The target is an antitoxin SocA-like Panacea domain-containing protein from Gammaproteobacteria.

Target sequence: MKYSAIAIANAFIEQANNGKINNLTPMKLQKLMFFAQSWHLKSTNMPLFDGNFERWQYGPVLPEIYHEFKKFGYRSIHELGSNMWNEFHKIDTYDYQVTEFLKQIVDAYGNYTGTELSWMTHQPETAWSNGQLGTIINSQDMINGKV

Starting binder sequence: MKEKLDEVFSKIVETIEEEENSDKILDKVIDGIEDIKNEKDEERKRFYQDFLLQELFEQGLKPIPKLLDEAFELAKKSGDPVEVLEKLLKKLKK

In silico complex, binder last:
Amino acid sequence: MKYSAIAIANAFIEQANNGKINNLTPMKLQKLMFFAQSWHLKSTNMPLFDGNFERWQYGPVLPEIYHEFKKFGYRSIHELGSNMWNEFHKIDTYDYQVTEFLKQIVDAYGNYTGTELSWMTHQPETAWSNGQLGTIINSQDMINGKV
Amino acid sequence: MKEKLDEVFSKIVETIEEEENSDKILDKVIDGIEDIKNEKDEERKRFYQDFLLQELFEQGLKPIPKLLDEAFELAKKSGDPVEVLEKLLKKLKK
Repeated sequence: MKYSAIAIANAFIEQANNGKINNLTPMKLQKLMFFAQSWHLKSTNMPLFDGNFERWQYGPVLPEIYHEFKKFGYRSIHELGSNMWNEFHKIDTYDYQVTEFLKQIVDAYGNYTGTELSWMTHQPETAWSNGQLGTIINSQDMINGKV
Repeated sequence: MKEKLDEVFSKIVETIEEEENSDKILDKVIDGIEDIKNEKDEERKRFYQDFLLQELFEQGLKPIPKLLDEAFELAKKSGDPVEVLEKLLKKLKK
């Protein structure tokens, strides 16, 4: 894992602030981060960022990131976040590989609604579908799961 | 409090009934409120609330998620949110 989860969240929020992502709600952020981690694991066998996604009712959730941004409720996030120690983290400005990878994730998923993304994670053979509510989605689940 | 709750509930029902897809909207709202009411963990309850409201907002139904958010806040302040949500459900199912 190369980055903290909050650094990747902030990279998506920056793209939303630049008009690249429609209506980036707390829940939509969770799904974009889940797809980013899933594709990175499939491509490299290494996580892009730390933290464990859990199986919640409407899809995968990384609790630390949910706690930071839940104050925006059902509306778009427009502020960058901090970790639980109030530390501001961002991806390295010169990490062009990760920057380009995240742009590809946004191109693929960024214009789906939060509801559409949730539906996609619930489909048969997805990492989320391969376990019970309240459990962790492990790296092997994400490598094997349909995206 | 009771009179305010009745007013908000009535507005929710009226606003839903004005929509072309009122039956589908009603089913979705009822199902979402059932999930919220039955969830004991406060964090997951908040998550379910925000998912329902997001879904309605995404469909361009801005008055409905605003009114529901108000109803959820009143339920939280009531001291018996399960009872309040049960009353809302009864009104919606009629």

All structures and changes in binding described here are computed, not measured.

All told, the R46->V, L53->Y, Q54->I variant of the binder is predicted to bind much more weakly than the template, the best design so far. All three positions lie on helix 3. In the template, R46 grazes target Y66 and K70, L53 rests against target Y74, and Q54 contacts Y74 and hydrogen-bonds to target T25. Isoleucine cannot form that bond, but the variant has no reliable modelled placement, so the cause remains open.

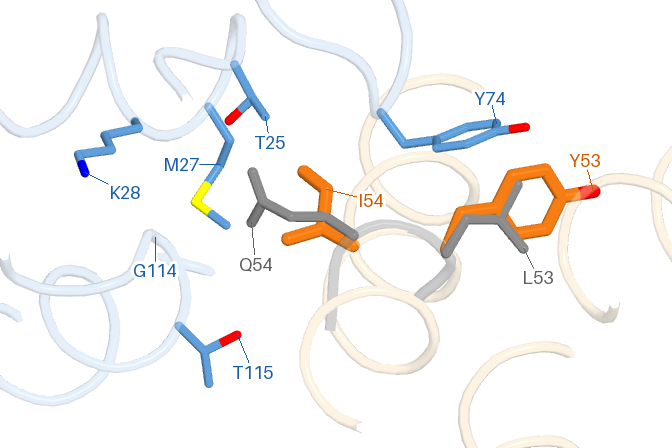
Binder edits Q54->I and L53->Y near target T25, M27 and Y74, with old side chains in gray, new ones in orange and target residues in blue. Throughout, dashed lines are the polar contacts of just the one model drawn; a bond that most other predictions lack is treated as absent in the text.

The pair F51->L and Q54->L is worth a look, because it greatly impairs predicted binding. Template F51 lies against target M27, Y58 and S118. Leucine keeps the hydrophobic character but lacks the broad aromatic face, and at position 54 it cannot hydrogen-bond to target T25. The variant cannot be placed with confidence, and neither edit can be singled out.

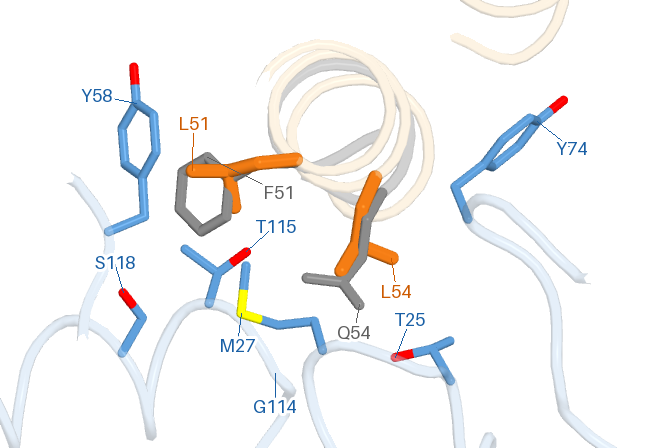
Binder edits Q54->L and F51->L near target T25, M27, Y58 and Y74.

The binder is changed by E43->Y, F51->Y and E58->N. What follows for predicted binding is severe impairment, with no dependable bound structure. Template E43 forms a salt bridge with target K70 and a hydrogen bond to H67, while binder E58 hydrogen-bonds to target T115 and to the backbone of G114 and T115. Removing both carboxylates plausibly weakens both polar anchors, and the extra hydroxyl at position 51 may add to the cost.

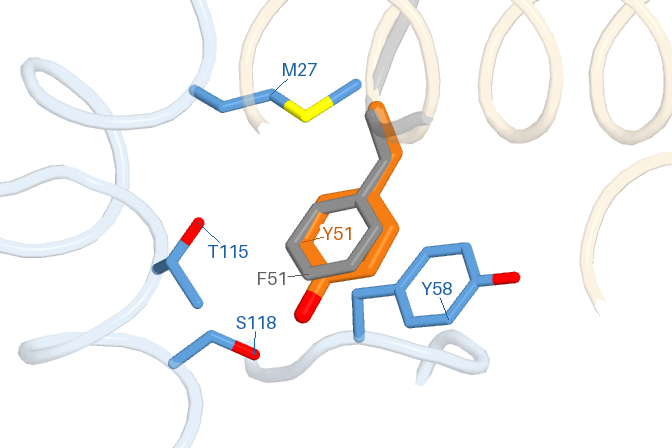
Binder edit F51->Y, laid onto the template's pose, near target M27, Y58, T115 and S118.

According to the prediction, the E43->R, D50->N, L53->N variant binds far worse than the template. Arginine puts a positive charge where E43 paired with target K70, which would favor repulsion. The other edits neutralize D50, beside target G73, and replace the hydrophobic contact with target Y74 by a polar side chain. These explanations are tentative, since the variant's position on the target is unresolved.

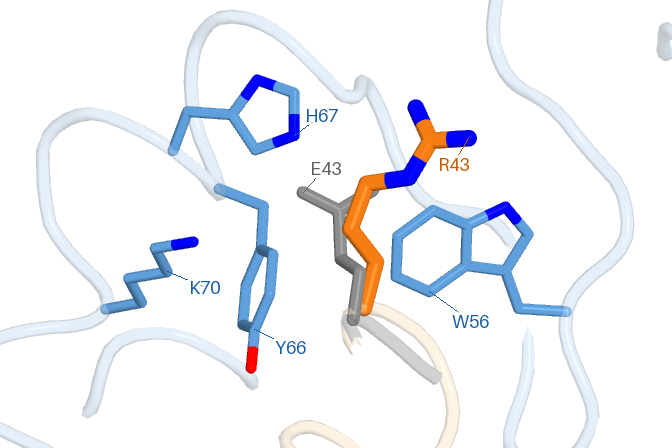
Binder edit E43->R, laid onto the template's pose, near target Y66, H67 and K70.

Overall, the D35->I, E43->D, E58->K variant is expected to bind much more weakly. Isoleucine cannot keep the hydrogen bond from D35, on helix 2, to target Y58, and aspartate shortens the acid facing target K70. Lysine cannot accept hydrogen bonds from the target backbone at G114 and T115 as E58 does, making it a likely contributor. No trustworthy complex is available to check this.

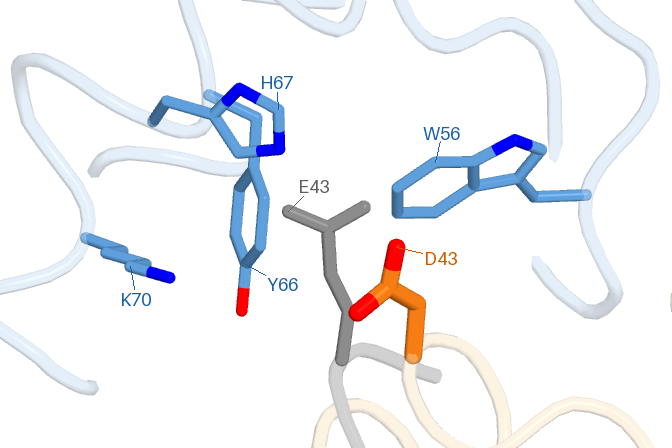
Binder edit E43->D, laid onto the template's pose, near target Y66, H67 and K70.

The pair F47->Y and Q54->G merits attention, because it improves predicted binding. Y47 retains the ring contacts with target M27, W56, Y58, V61 and Y66 and also reaches Q57. It hydrogen-bonds to the backbone of target Y58, whereas F47 had a backbone hydrogen bond with Y66. G54 gives up the bond to target T25 and only brushes Y74, so that bond is dispensable here. A polar tip on a well-packed ring may explain the gain, although the edits are not separated. Both are carried into the new template.

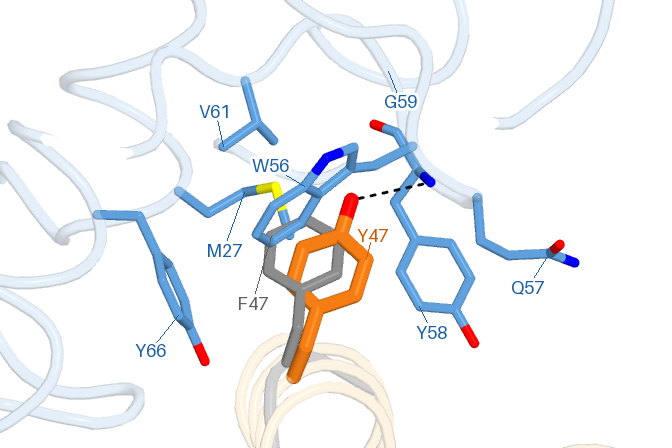
Binder edit F47->Y near target M27, W56, Q57, Y58, V61 and Y66.

The binder next receives Y47->F, L53->Q and P65->T. The computed result is a large loss of binding. F47 stays in the same pocket and regains the backbone bond with target Y66, but loses the Q57 contact and the bond to the Y58 backbone. Q53 still meets target Y74, while T65, on helix 4, scarcely reaches the ring that proline lay against. Binder E58 also loses its bond to the target G114 backbone, so the cost may be spread across the interface.

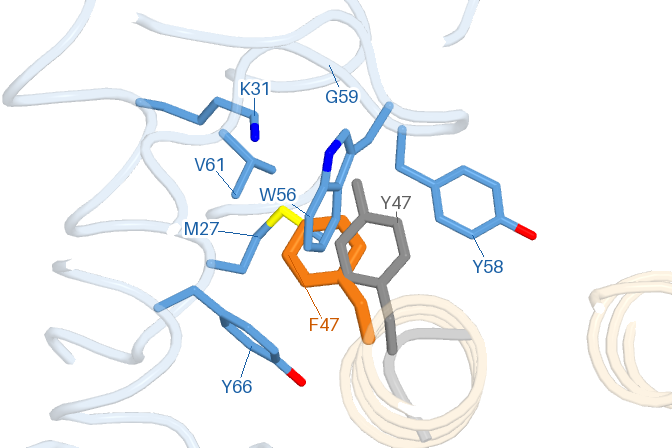
Binder edit Y47->F near target M27, W56, Y58, V61 and Y66.

The prediction has the Y47->W, F51->D, G54->N variant binding far worse than the template, without a well-defined position on the target. Tryptophan may be too bulky for the pocket that holds Y47, and aspartate puts a charge where F51 covers target M27, Y58 and T115. Asparagine adds a side chain near target Y74, with unknown effect.

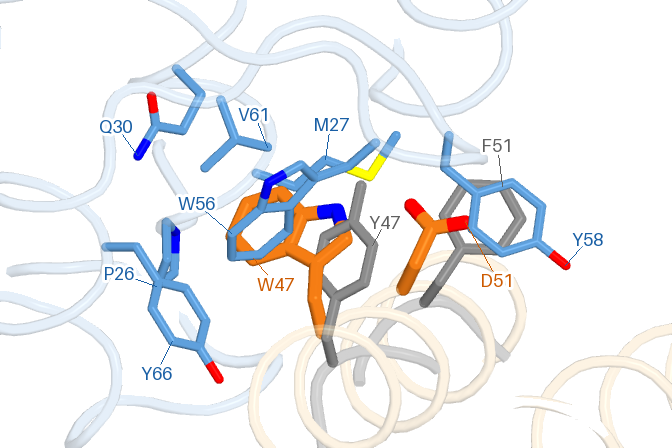
Binder edits Y47->W and F51->D near target M27, W56, Y58, V61 and Y66.

Taken together, R46->K, F57->A and E58->H make predicted binding much weaker. K46 remains peripheral, skimming target Y66, K70 and now G73. A57 keeps contact with target Y74 but no longer reaches R75. H58 stays against target T113 yet loses the hydrogen bonds to T115 and the G114 backbone. These losses at one end of helix 3 appear to outweigh a new bond from binder Y47 to target K31.

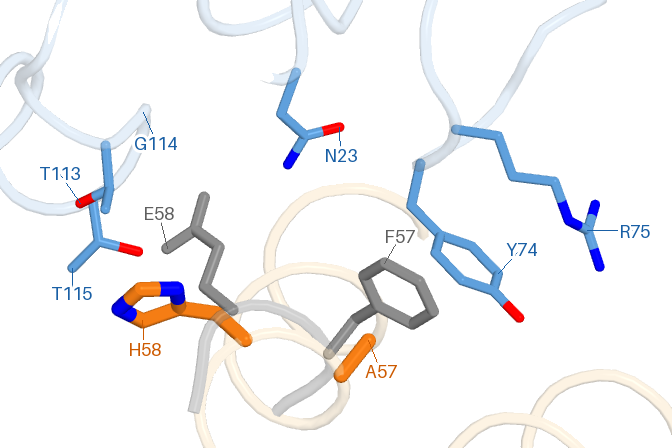
Binder edits E58->H and F57->A near target Y74, R75, T113, G114 and T115.

The set E43->D, Y47->F and L53->Y is of interest, because it sharply impairs modelled binding. D43 preserves the salt bridge to target K70 and touches H67, but loses the H67 hydrogen bond and the Y66 contact. F47 again lacks the bond to the target Y58 backbone, and Y53 meets target Y74 as leucine did. Both variants that restore F47 fare badly, which is consistent with a useful hydroxyl, but both also replace L53.

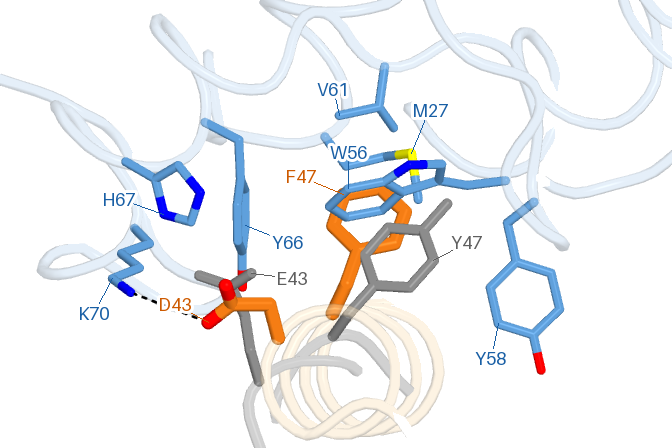
Binder edits Y47->F and E43->D near target M27, Y58, Y66, H67 and K70.

The binder is altered by D35->E, F51->V and F57->I. What follows in the prediction is marked impairment. Where template D35 only grazes target Q57 and Y58, the longer E35 contacts Q57 and hydrogen-bonds to Y58. However, V51 loses target T115 and I57 loses target R75, while binder Y47 leaves target Y58 and bonds to K31. The smaller, branched side chains probably cover the surface less well than the rings they replace.

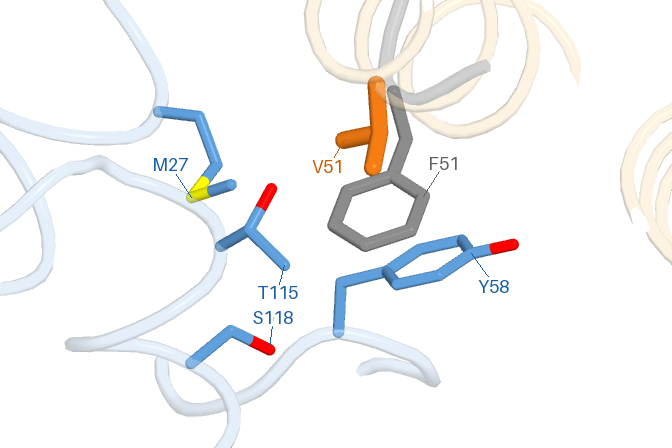
Binder edit F51->V near target M27, Y58, T115 and S118.

According to the prediction, the E20->P, D35->V, Q59->L variant binds better than the template. V35 sits against target Q57 and Y58, suggesting that a small hydrophobic side chain suits this spot. Binder R46 gains a hydrogen bond to the target K70 backbone. Binder Y47 again leaves target Y58 for K31 and adds a backbone bond with Y66. Positions 20, in a loop, and 59, on helix 3, make no lasting target contact before or after, but could act through the binder's fold, so V35 cannot take sole credit. All three edits join the template.

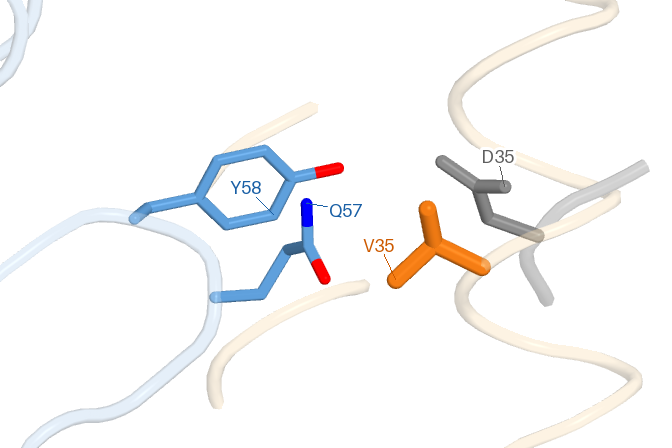
Binder edit D35->V near target Q57 and Y58.

All told, the E43->D, D50->N, E55->Q variant is predicted to bind much more weakly, and it adopts a different pose. In the current template, E43 bonds to target H67 and K70, D50 hydrogen-bonds to target Y66 and contacts G73, and E55 lies against target T115. D43 now makes only glancing contact with H67 and K70, and neither amide stays in touch with the target. These acids may help hold helix 3 in place.

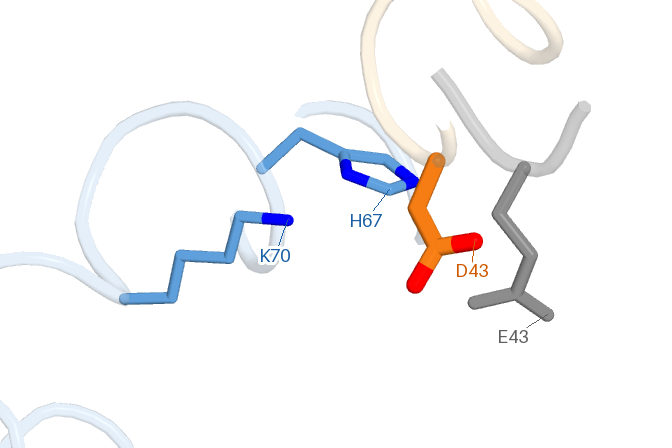
Binder edit E43->D, with the template laid onto the new pose, near target H67 and K70.

The set V35->S, D50->N and F51->Q is worth examining, because it strongly impairs expected binding. Polar side chains replace V35, against target Q57 and Y58, and F51, against target M27, Y58, T115 and S118. Asparagine is also a weaker acceptor than aspartate for the hydrogen bond with target Y66. Any of these could matter, as the modelled arrangement is too uncertain to show new contacts.

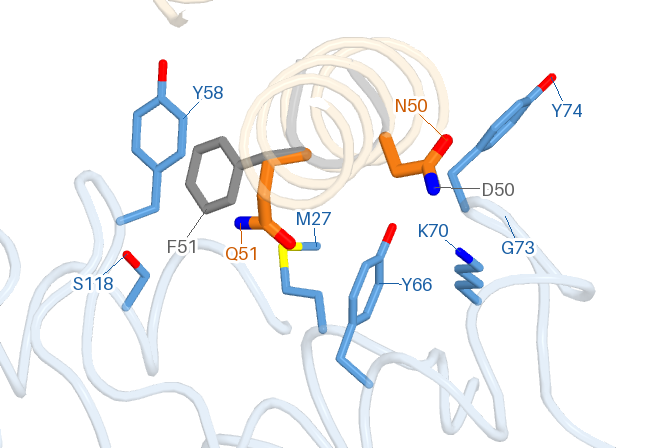
Binder edits F51->Q and D50->N, laid onto the template's pose, near target M27, Y58, Y66 and G73.

The binder is changed by D6->G and D69->N. What follows for predicted binding is essentially no net effect. The positions lie on helices 1 and 4, and neither has a persistent target contact before or after. Removing acids away from the interface appears to be tolerated, and the template is unchanged.

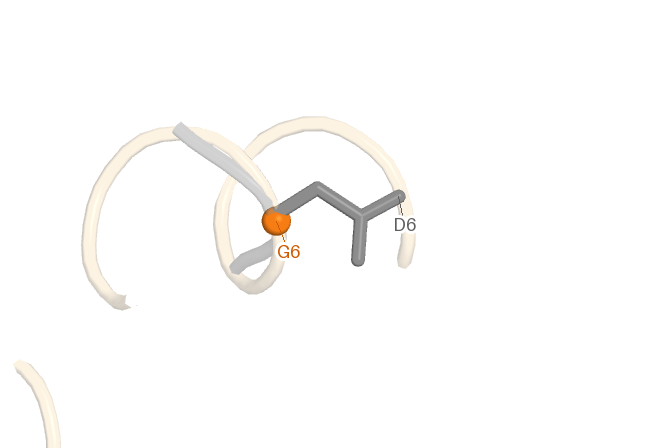
Binder edit D6->G, with no target residue close enough to be drawn.

By the prediction, the E43->D, D69->N, V82->N variant binds about as well as the template. Here D43 keeps the salt bridge to target K70 and the hydrogen bond to H67, and it gains a backbone bond with target Y66 as binder Y47 loses its own. Position 69 and position 82, on helix 5, stay out of the interface. The shorter acid can apparently do the work of glutamate, but the edits are not retained.

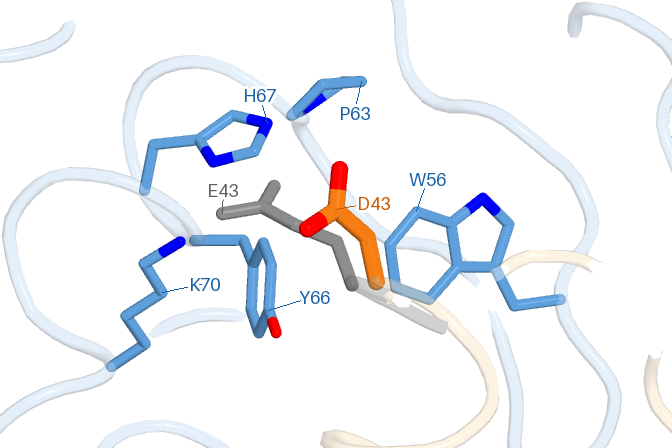
Binder edit E43->D near target Y66, H67 and K70.

On balance, the I33->L, E43->D variant is expected to bind much like the template, which stays in place. Neither residue at position 33, on helix 2, engages the target steadily. D43 again bonds to target Y66, H67 and K70. Binder R46 loses its bond to the target K70 backbone and binder Y47 its backbone bond with Y66, at little apparent cost.

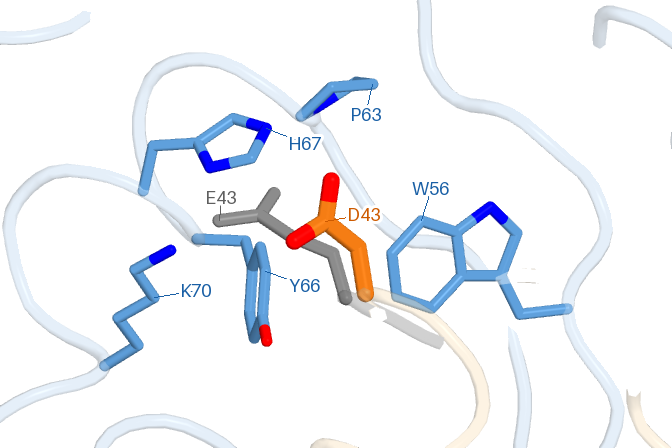
Binder edit E43->D near target W56, Y66, H67 and K70.

The pair E43->D and D50->N is worth a look, because it greatly impairs predicted binding. The pose changes, D43 loses its bonds and only brushes target H67, and N50 loses both target Y66 and G73. Because E43->D is tolerated in the two preceding variants, the comparison implicates D50->N, either alone or in combination with the shorter acid.

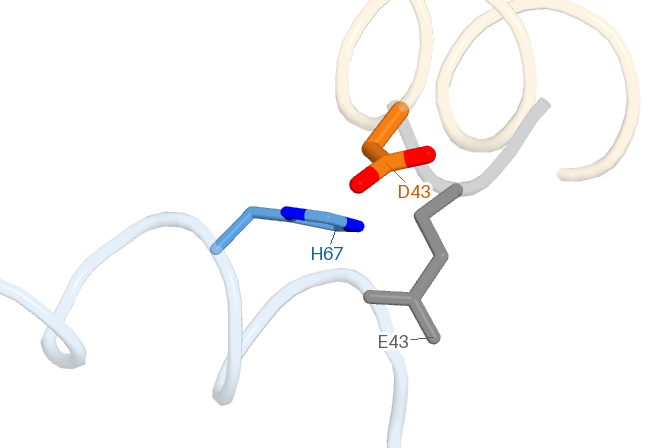
Binder edit E43->D, with the template laid onto the new pose, near target H67.

The best design overall carries E20->P, D35->V, F47->Y, Q54->G and Q59->L. It is predicted to bind far better than the starting binder, with a confidently modelled interface.

Final binder sequence: MKEKLDEVFSKIVETIEEEPNSDKILDKVIDGIEVIKNEKDEERKRYYQDFLLGELFELGLKPIPKLLDEAFELAKKSGDPVEVLEKLLKKLKK

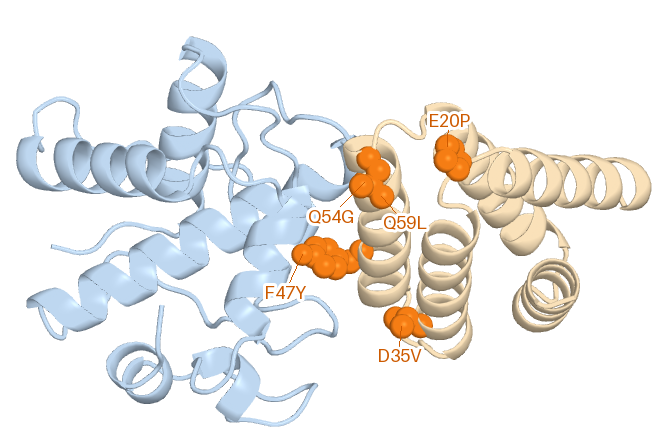
The final complex, with the target in pale blue, the binder in pale orange and side chains that differ from the start as orange spheres.

The predictions favor a binder whose helix 3 presents an aromatic center flanked by acids. At binder position 47 they favor tyrosine, with its ring against target M27, W56, V61 and Y66 and a hydrogen bond to K31. F51 covers target M27, Y58, T115 and S118, and every variant that replaces it fares much worse, though always with other edits present. Binder R44 and Y48, never varied, meet target W56, with Y48 also reaching Q57 and Y58. Hydrophobic side chains are favored at the edges, with V35 against target Q57 and Y58, and L53 and F57 against target Y74. Position 54 can do without a side chain.

Among the acids, the predictions favor glutamate or aspartate at binder position 43 for target H67 and K70, aspartate at 50 for target Y66, and glutamate at 58 for target T115 and the G114 backbone. They argue against neutralizing or reversing these charges, shrinking F51 or F57, and putting polar residues at 51 or 53. Because all edits come in groups, these preferences are inferences from the pattern across variants.